The target is a phage tail protein from Planctomycetota: MSSFPTLSVNPDAVGFQQEAATDPTLRNGFENGKVQTRAKFTSVPQKWSFNYSQLSNTDKELIETFERTTVRYGADSFTWVNPVDNASYTVKFGKLVVYTLEDSQQHEWNVQIEIVEV

The starting binder is a nanobody (VHH): EVQLLESGGGLVQAGDSLRLSCAASGRTSRTAYTGWFRQAPGKEREFVAAINYSGGNTYYADSVKGRFTISRDNAKNTVYLQMNSLKPEDTAIYYCAALNGLNPNLARRLEAYDYWGQGTQVTVSS

Modelled complex:
Amino acid sequence: MSSFPTLSVNPDAVGFQQEAATDPTLRNGFENGKVQTRAKFTSVPQKWSFNYSQLSNTDKELIETFERTTVRYGADSFTWVNPVDNASYTVKFGKLVVYTLEDSQQHEWNVQIEIVEV
Amino acid sequence: EVQLLESGGGLVQAGDSLRLSCAASGRTSRTAYTGWFRQAPGKEREFVAAINYSGGNTYYADSVKGRFTISRDNAKNTVYLQMNSLKPEDTAIYYCAALNGLNPNLARRLEAYDYWGQGTQVTVSS
């Protein structure tokens, strides 16, 4: 299993978020096409959202190659060390990573990431 | 890439109060914790207090709990240390520091802080 690349900086503290990935109470159909309401709650998968502002082109390319080639956008899971608790999680990208060029002269990027526990 | 400027130090008498300020500038979006440390003559620099970016989590050394209060004003990019009931043992150079790491277990650790101010002298006479 691959690991999220080691970058030269931590993610921004501003905007670092954690939330439940899905509603832990699921509603499904009943018998005869009806909704069945039941869920198991031993652990609720988490989702993290964060960004890197003013990221170097080198670090941006590490993320981009990882997303595109190593984990095939969201097809493969990977290990991520949460910088808040320093614990390892098995995650996938929950959506496509967004790369925004903020300063073309200095080649600085804003990179927005969402990952979901699997 | 973070610059820190302390102010508010001075000479006071035991029992007095003093408020230190730490103004931050530069690329502060990665700074999760701002801390105050102090160094008395002949001693190692030691942790005093820390506050996270949102102001929701604060940390204090046992020697200052109940007497010192750390706070922040994000509109001014400034962190304050209100020091009440000052004692001669509080005499030190007080340093502001910024931590560009999100792990709260590092907030008390001097070696984890990435950026430091020049320090401001606090002297408490008996």

The site consists mostly of target loops, spanning V9 to F16, S53 to L55, and P83 and V84, with N86 and E108 on strands. In the starting binder, R27, S29 and R30 of CDR1 engage the first two stretches and target E108, and Y53 of CDR2 rests against target V14. In CDR3, N100, L102, N103 and P104 bridge the first and third stretches. Residues are numbered sequentially along each chain, not by an antibody scheme.

All structures and outcomes here are computed predictions, not measurements. Each candidate is built from and compared with the baseline, the best design up to that point.

The first candidate combines R27H and N103G, and the predicted effect on affinity is strongly detrimental. Binder R27 lies against target Q54 and forms a salt bridge with E108, while binder N103 contacts target V84 and shares a backbone hydrogen bond with P83. The variant cannot be placed reliably. A short, mostly neutral histidine probably loses the salt bridge, and glycine may loosen CDR3, but the effects cannot be separated.

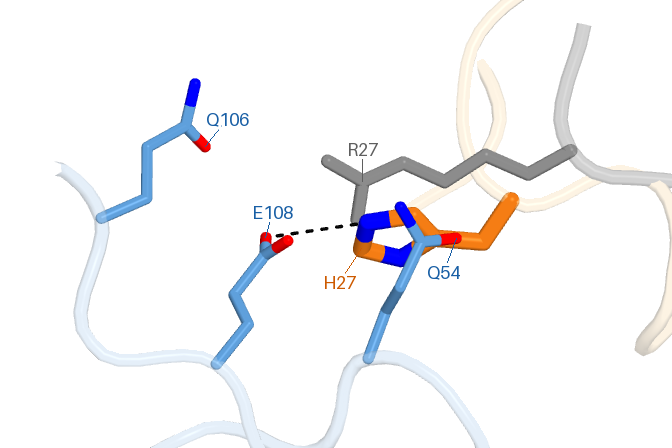
R27H is shown near target Q54, Q106 and E108, with the old side chain gray, the new one orange and target residues blue. In every panel, a dashed line is a polar contact in that particular model; the text follows the consensus of the predictions, so the two can differ.

The next candidate carries S29F and G101S. Of the two designs, the baseline is by far the better predicted binder. Binder S29 hydrogen-bonds to target D12 and S53 and pairs its backbone with A13 and V14, whereas binder G101 only grazes target N10. No dependable binding geometry emerges for the variant. Phenylalanine cannot replace serine's side-chain hydrogen bonds, although either edit could be responsible.

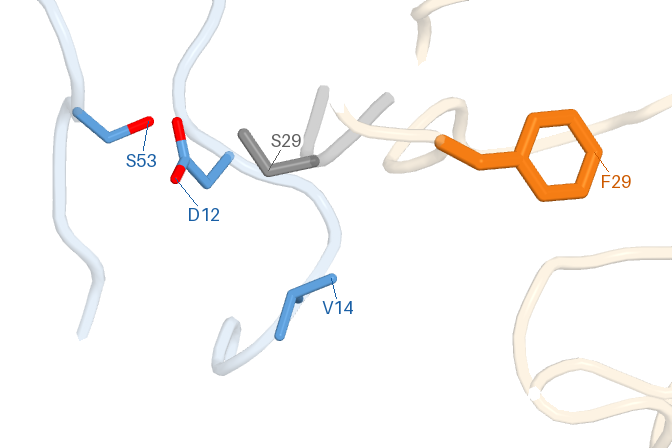
S29F is overlaid on the baseline pose beside target D12, V14 and S53.

With L102F and N103K, the interface is predicted to bind much worse. Binder L102 occupies a hydrophobic patch formed by target P11, A13, F16, P83 and V84, next to the backbone bond made by binder N103. The variant's position on the target is uncertain. A rigid ring may be too large for this patch, though the lysine could also disturb the loop.

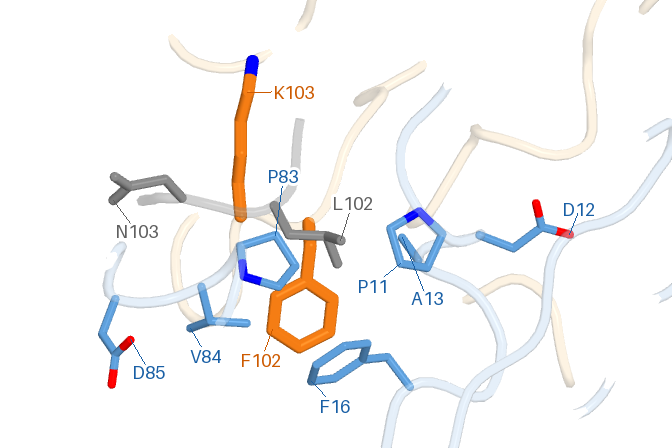
L102F and N103K appear with target residues including P11, A13, F16, P83 and V84.

For R27F with Y53H, the expected effect on affinity is beneficial, and both edits enter the baseline. Binder F27 gives up the salt bridge to target E108 and lies against S53 and Q54. Binder H53 trades the tyrosine's contact with target V14 for packing against A13 and a hydrogen bond to its backbone. Binder S29 now rests on target D12 but loses its hydrogen bonds to D12 and S53, and binder R30 loses its bond to the target Q54 backbone. The new contacts apparently outweigh these losses, though neither edit can be credited alone.

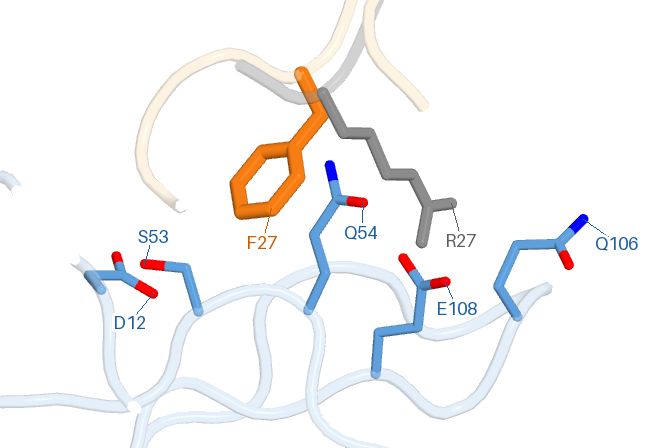
R27F is shown with target D12, S53, Q54, Q106 and E108.

Between the baseline and a candidate with H53M and P104E, the prediction heavily favors the baseline. Methionine cannot reproduce the histidine's hydrogen bond to target A13, and glutamate puts a charge where binder P104 meets the nonpolar target V84. Losing proline may also relax CDR3. These explanations are tentative because the variant has no trustworthy modelled complex.

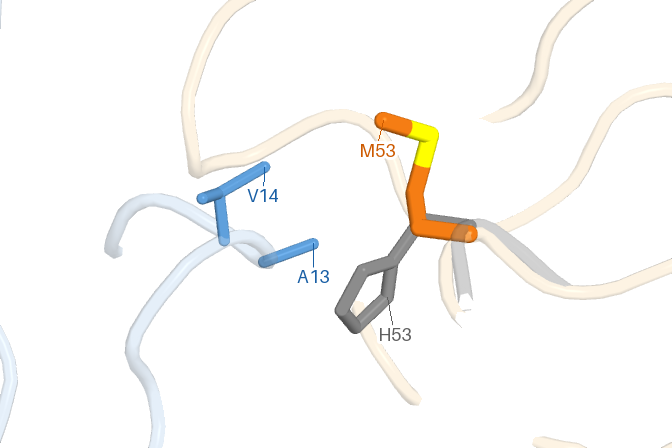
H53M is overlaid on the baseline pose beside target A13 and V14.

With L102I alone, predicted binding is much weaker. The leucine fits among target P11, A13, F16, P83 and V84, while the isoleucine variant finds no reliable placement. Isoleucine has the same size and similar hydrophobicity but branches closer to the backbone, which suggests that this patch selects for side-chain shape.

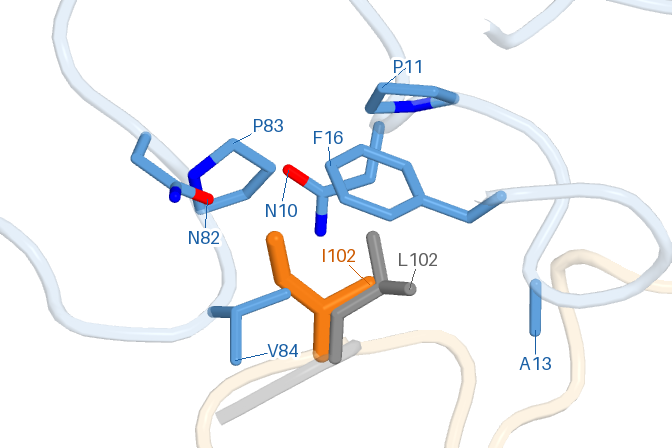
L102I is overlaid on the baseline pose among target residues including P11, A13, F16, P83 and V84.

Pairing A32L with N103I has a strongly detrimental effect on computed affinity. In the current baseline, binder A32 only brushes target A13, and binder N103 sits loosely by target P83 and V84. The variant's binding mode is unresolved, and such light contacts do not explain the loss. Crowding or a change in loop shape is possible.

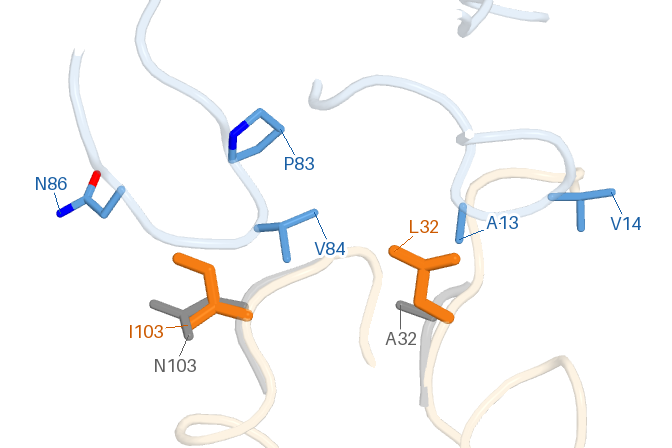
N103I and A32L are overlaid on the baseline pose near target A13, V14, P83, V84 and N86.

The following candidate introduces F27K and S29K. It is a better predicted binder than the baseline, and both edits are carried forward. Binder K27 keeps the contact with target Q54 and restores the salt bridge to E108. Binder K29 retains the backbone pairing with target A13 and V14 and now lies along V14 as well as D12. Binder R30 also regains its hydrogen bond to the target Q54 backbone. Lysine plausibly suits this region by offering a long aliphatic stem and a positive charge near acidic residues.

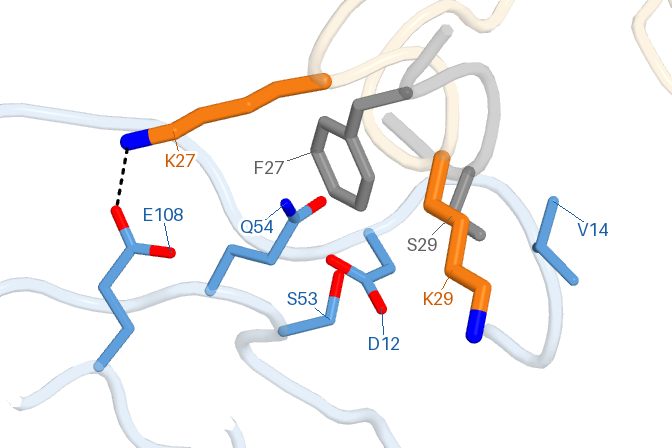
S29K and F27K appear with target D12, V14, S53, Q54 and E108.

With T31I, the interface is expected to bind about as well as before, so the baseline stays. Threonine and isoleucine both make only marginal contact with target A13, suggesting that this side chain contributes little. Binder L102 loses its contact with target P11 at no evident cost.

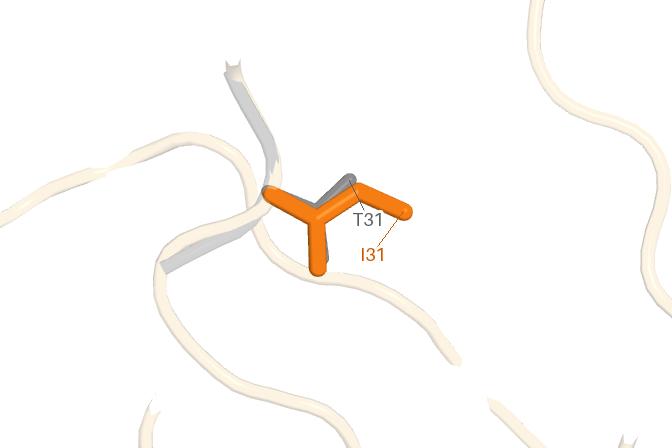
T31I is shown alone, with no target residue close enough to be drawn.

The modelled effect of H53F on affinity is detrimental. Phenylalanine preserves the histidine's packing against target A13 and V14 but cannot hydrogen-bond to the A13 backbone. Because the edit is isolated, it suggests that a small polar ring suits this stretch of target backbone better than a purely hydrophobic one.

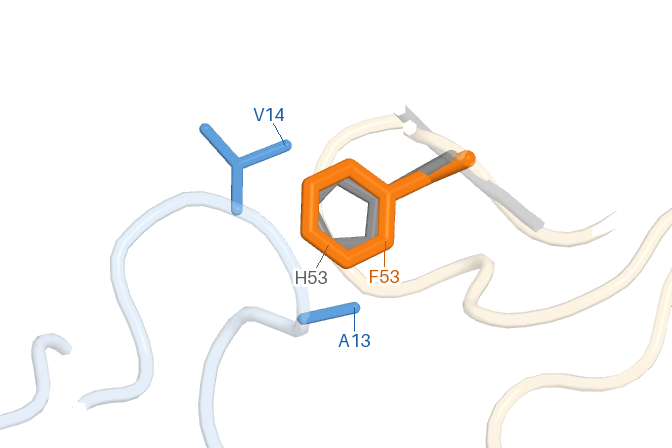
H53F is shown beside target A13 and V14.

Of the baseline and a G101N candidate, the candidate is predicted to bind better, and it becomes the baseline. Binder N101 stays at the fringe of target N10 and comes just within reach of P83. Meanwhile, binder L102 loses contact with target P11, and binder N103 with target V84. These contacts do not explain the gain, which might arise from the conformation of CDR3.

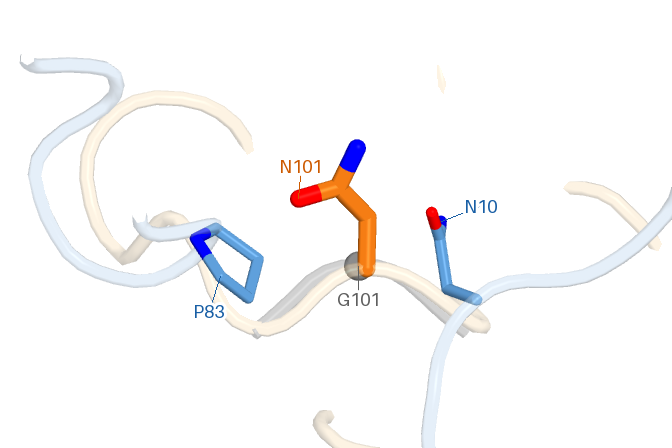
G101N is shown beside target N10 and P83.

With R30Y and N103Y, the computed interface binds far worse. Binder R30 lies against target V9 and hydrogen-bonds to the backbone of target S53 and Q54, while binder N103 pairs its backbone with target P83. The variant yields no credible arrangement on the target. Tyrosine probably cannot mimic arginine's reach and hydrogen bonding, and the ring at binder position 103 may add strain.

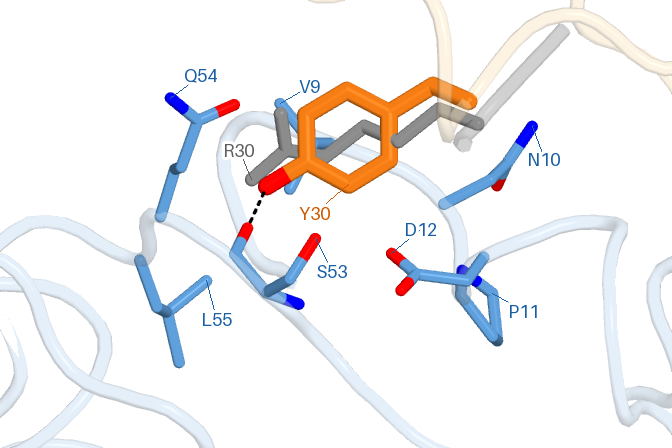
R30Y appears with target residues including V9, D12, S53 and Q54.

On its own, R30V is strongly detrimental to predicted affinity. Valine merely skims target N10, P11, D12 and A13, losing both the packing against V9 and the hydrogen bonds to the S53 and Q54 backbone. This points to binder R30 as an anchor whose length delivers hydrogen-bond donors to the target's main chain.

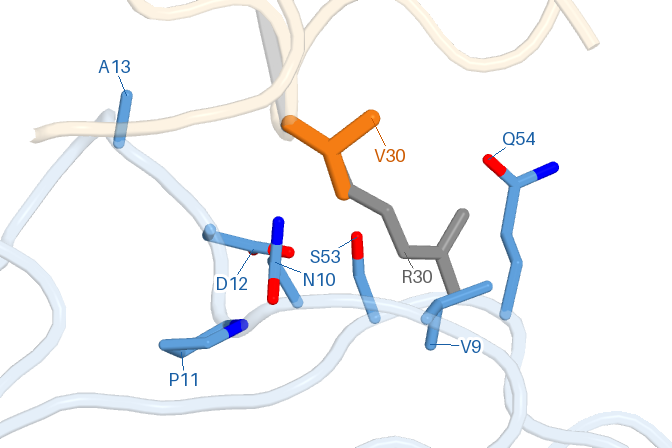
R30V appears with target V9 through A13, S53 and Q54.

A candidate with H53R and N101S comes next, and the baseline is the better predicted binder of the two. Binder H53, which at this stage rests against target A13 and V14 without its earlier hydrogen bond, gives way to an arginine that contacts only V14. Binder S101 remains near target N10 but no longer approaches P83. Either small retreat could contribute.

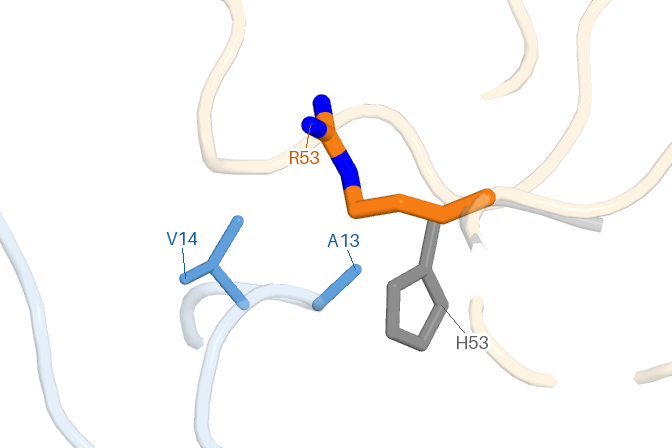
H53R is shown beside target A13 and V14.

For K29Y with N100D, the interface is expected to bind worse. Binder Y29 keeps the backbone pairing and the contact with target D12, but its packing shifts from V14 to S53 and Q54, with a new hydrogen bond to Q54. Binder K27 loses its salt bridge to target E108, perhaps displaced by the ring. Binder D100 retains the backbone hydrogen bond to target N10, although its charge may be unwelcome near a loop bearing D12.

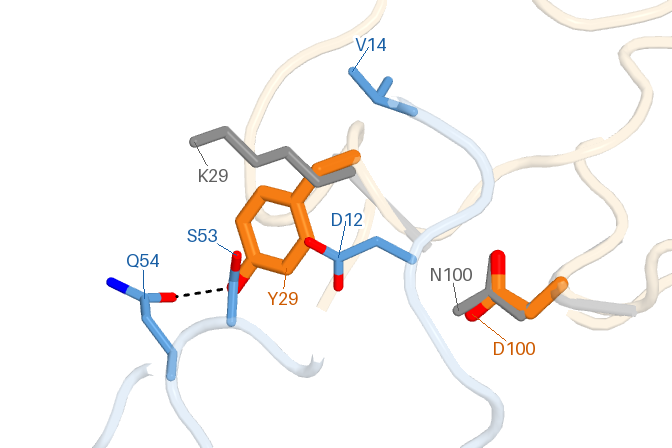
K29Y and N100D appear with target D12, V14, S53 and Q54.

Together, K27E and N103L have a strongly detrimental effect on modelled affinity. Binder E27 still touches target Q54 but places a negative charge beside E108, likely turning attraction into repulsion. Binder L103 contacts target D85 and gives up the backbone bond to P83, while binder P104 comes away from target V84. Both loops lose interactions, so the decline cannot be assigned to one edit.

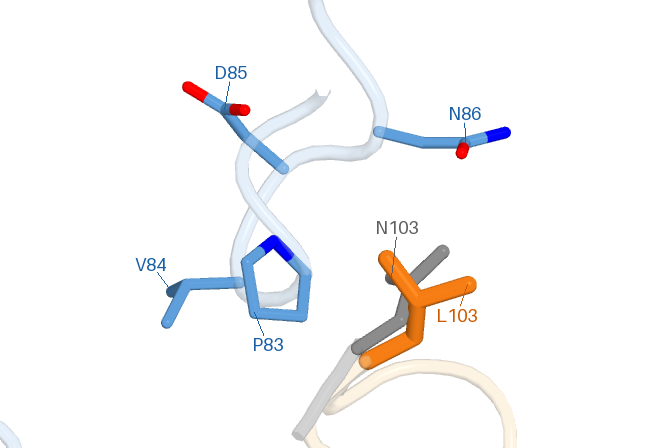
N103L is shown with target P83, V84, D85 and N86.

Against a candidate with R30K and H53R, the baseline is predicted to be much the stronger binder. Binder K30 forms a salt bridge with target D12 and keeps the bond to the S53 backbone, but loses the Q54 bond and the V9 contact. Binder R53 again meets only target V14, and binder K29 no longer rests on target D12. Although the edits are not separated, positive charge alone seems an inadequate substitute for arginine's broad guanidinium group at binder position 30.

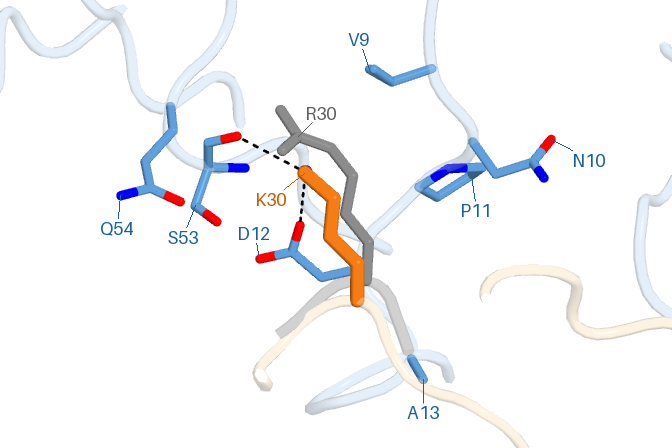
R30K appears with target V9 through A13, S53 and Q54.

With A32Y and L102I, predicted binding is far weaker. The variant cannot be positioned with any certainty. L102I was already damaging alone, so a poorer fit against target A13, F16, P83 and V84 may be explanation enough. The effect of tyrosine at binder position 32, where alanine scarcely reaches target A13, remains unknown.

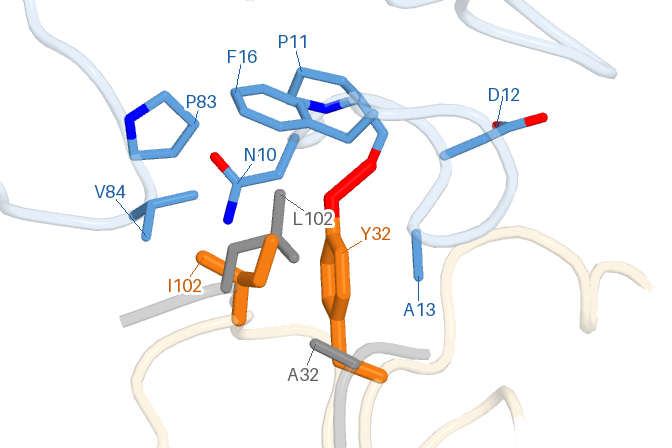
L102I and A32Y appear with target residues including A13, F16, P83 and V84.

The best design overall carries R27K, S29K, Y53H and G101N relative to the start. It is predicted to bind far better than the starting nanobody, and its interface is modelled with confidence.

Its sequence is: EVQLLESGGGLVQAGDSLRLSCAASGKTKRTAYTGWFRQAPGKEREFVAAINHSGGNTYYADSVKGRFTISRDNAKNTVYLQMNSLKPEDTAIYYCAALNNLNPNLARRLEAYDYWGQGTQVTVSS

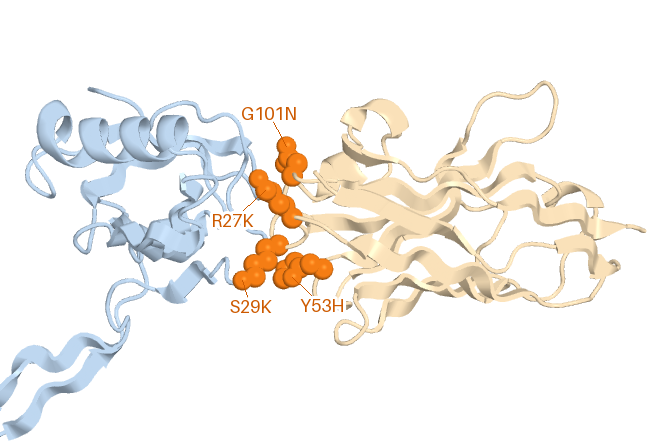
The final complex shows the target in pale blue and the binder in pale orange, with side chains that differ from the start as orange spheres.

For this target, the predictions favor a binder anchored by R30 and L102. The arginine reaches past target V9 to the S53 and Q54 backbone, and the leucine fits the hydrophobic patch of target A13, F16, P83 and V84. Around them, the favored binder residues are lysine at 27 facing target E108, lysine at 29 along target D12 and V14, a compact polar histidine at 53, and asparagine at 101. Backbone hydrogen bonds at binder positions 29, 100 and 103, together with binder P104 against target V84, complete the interface.

The predictions disfavor a short side chain at binder position 30, isoleucine at 102 and phenylalanine at 53. Less directly, because the evidence comes from paired edits, they also argue against lysine or tyrosine at 30, aromatic rings at 29 or 102, arginine or methionine at 53, bulk at 32, acidic residues at 27, 100 or 104, and replacing N103.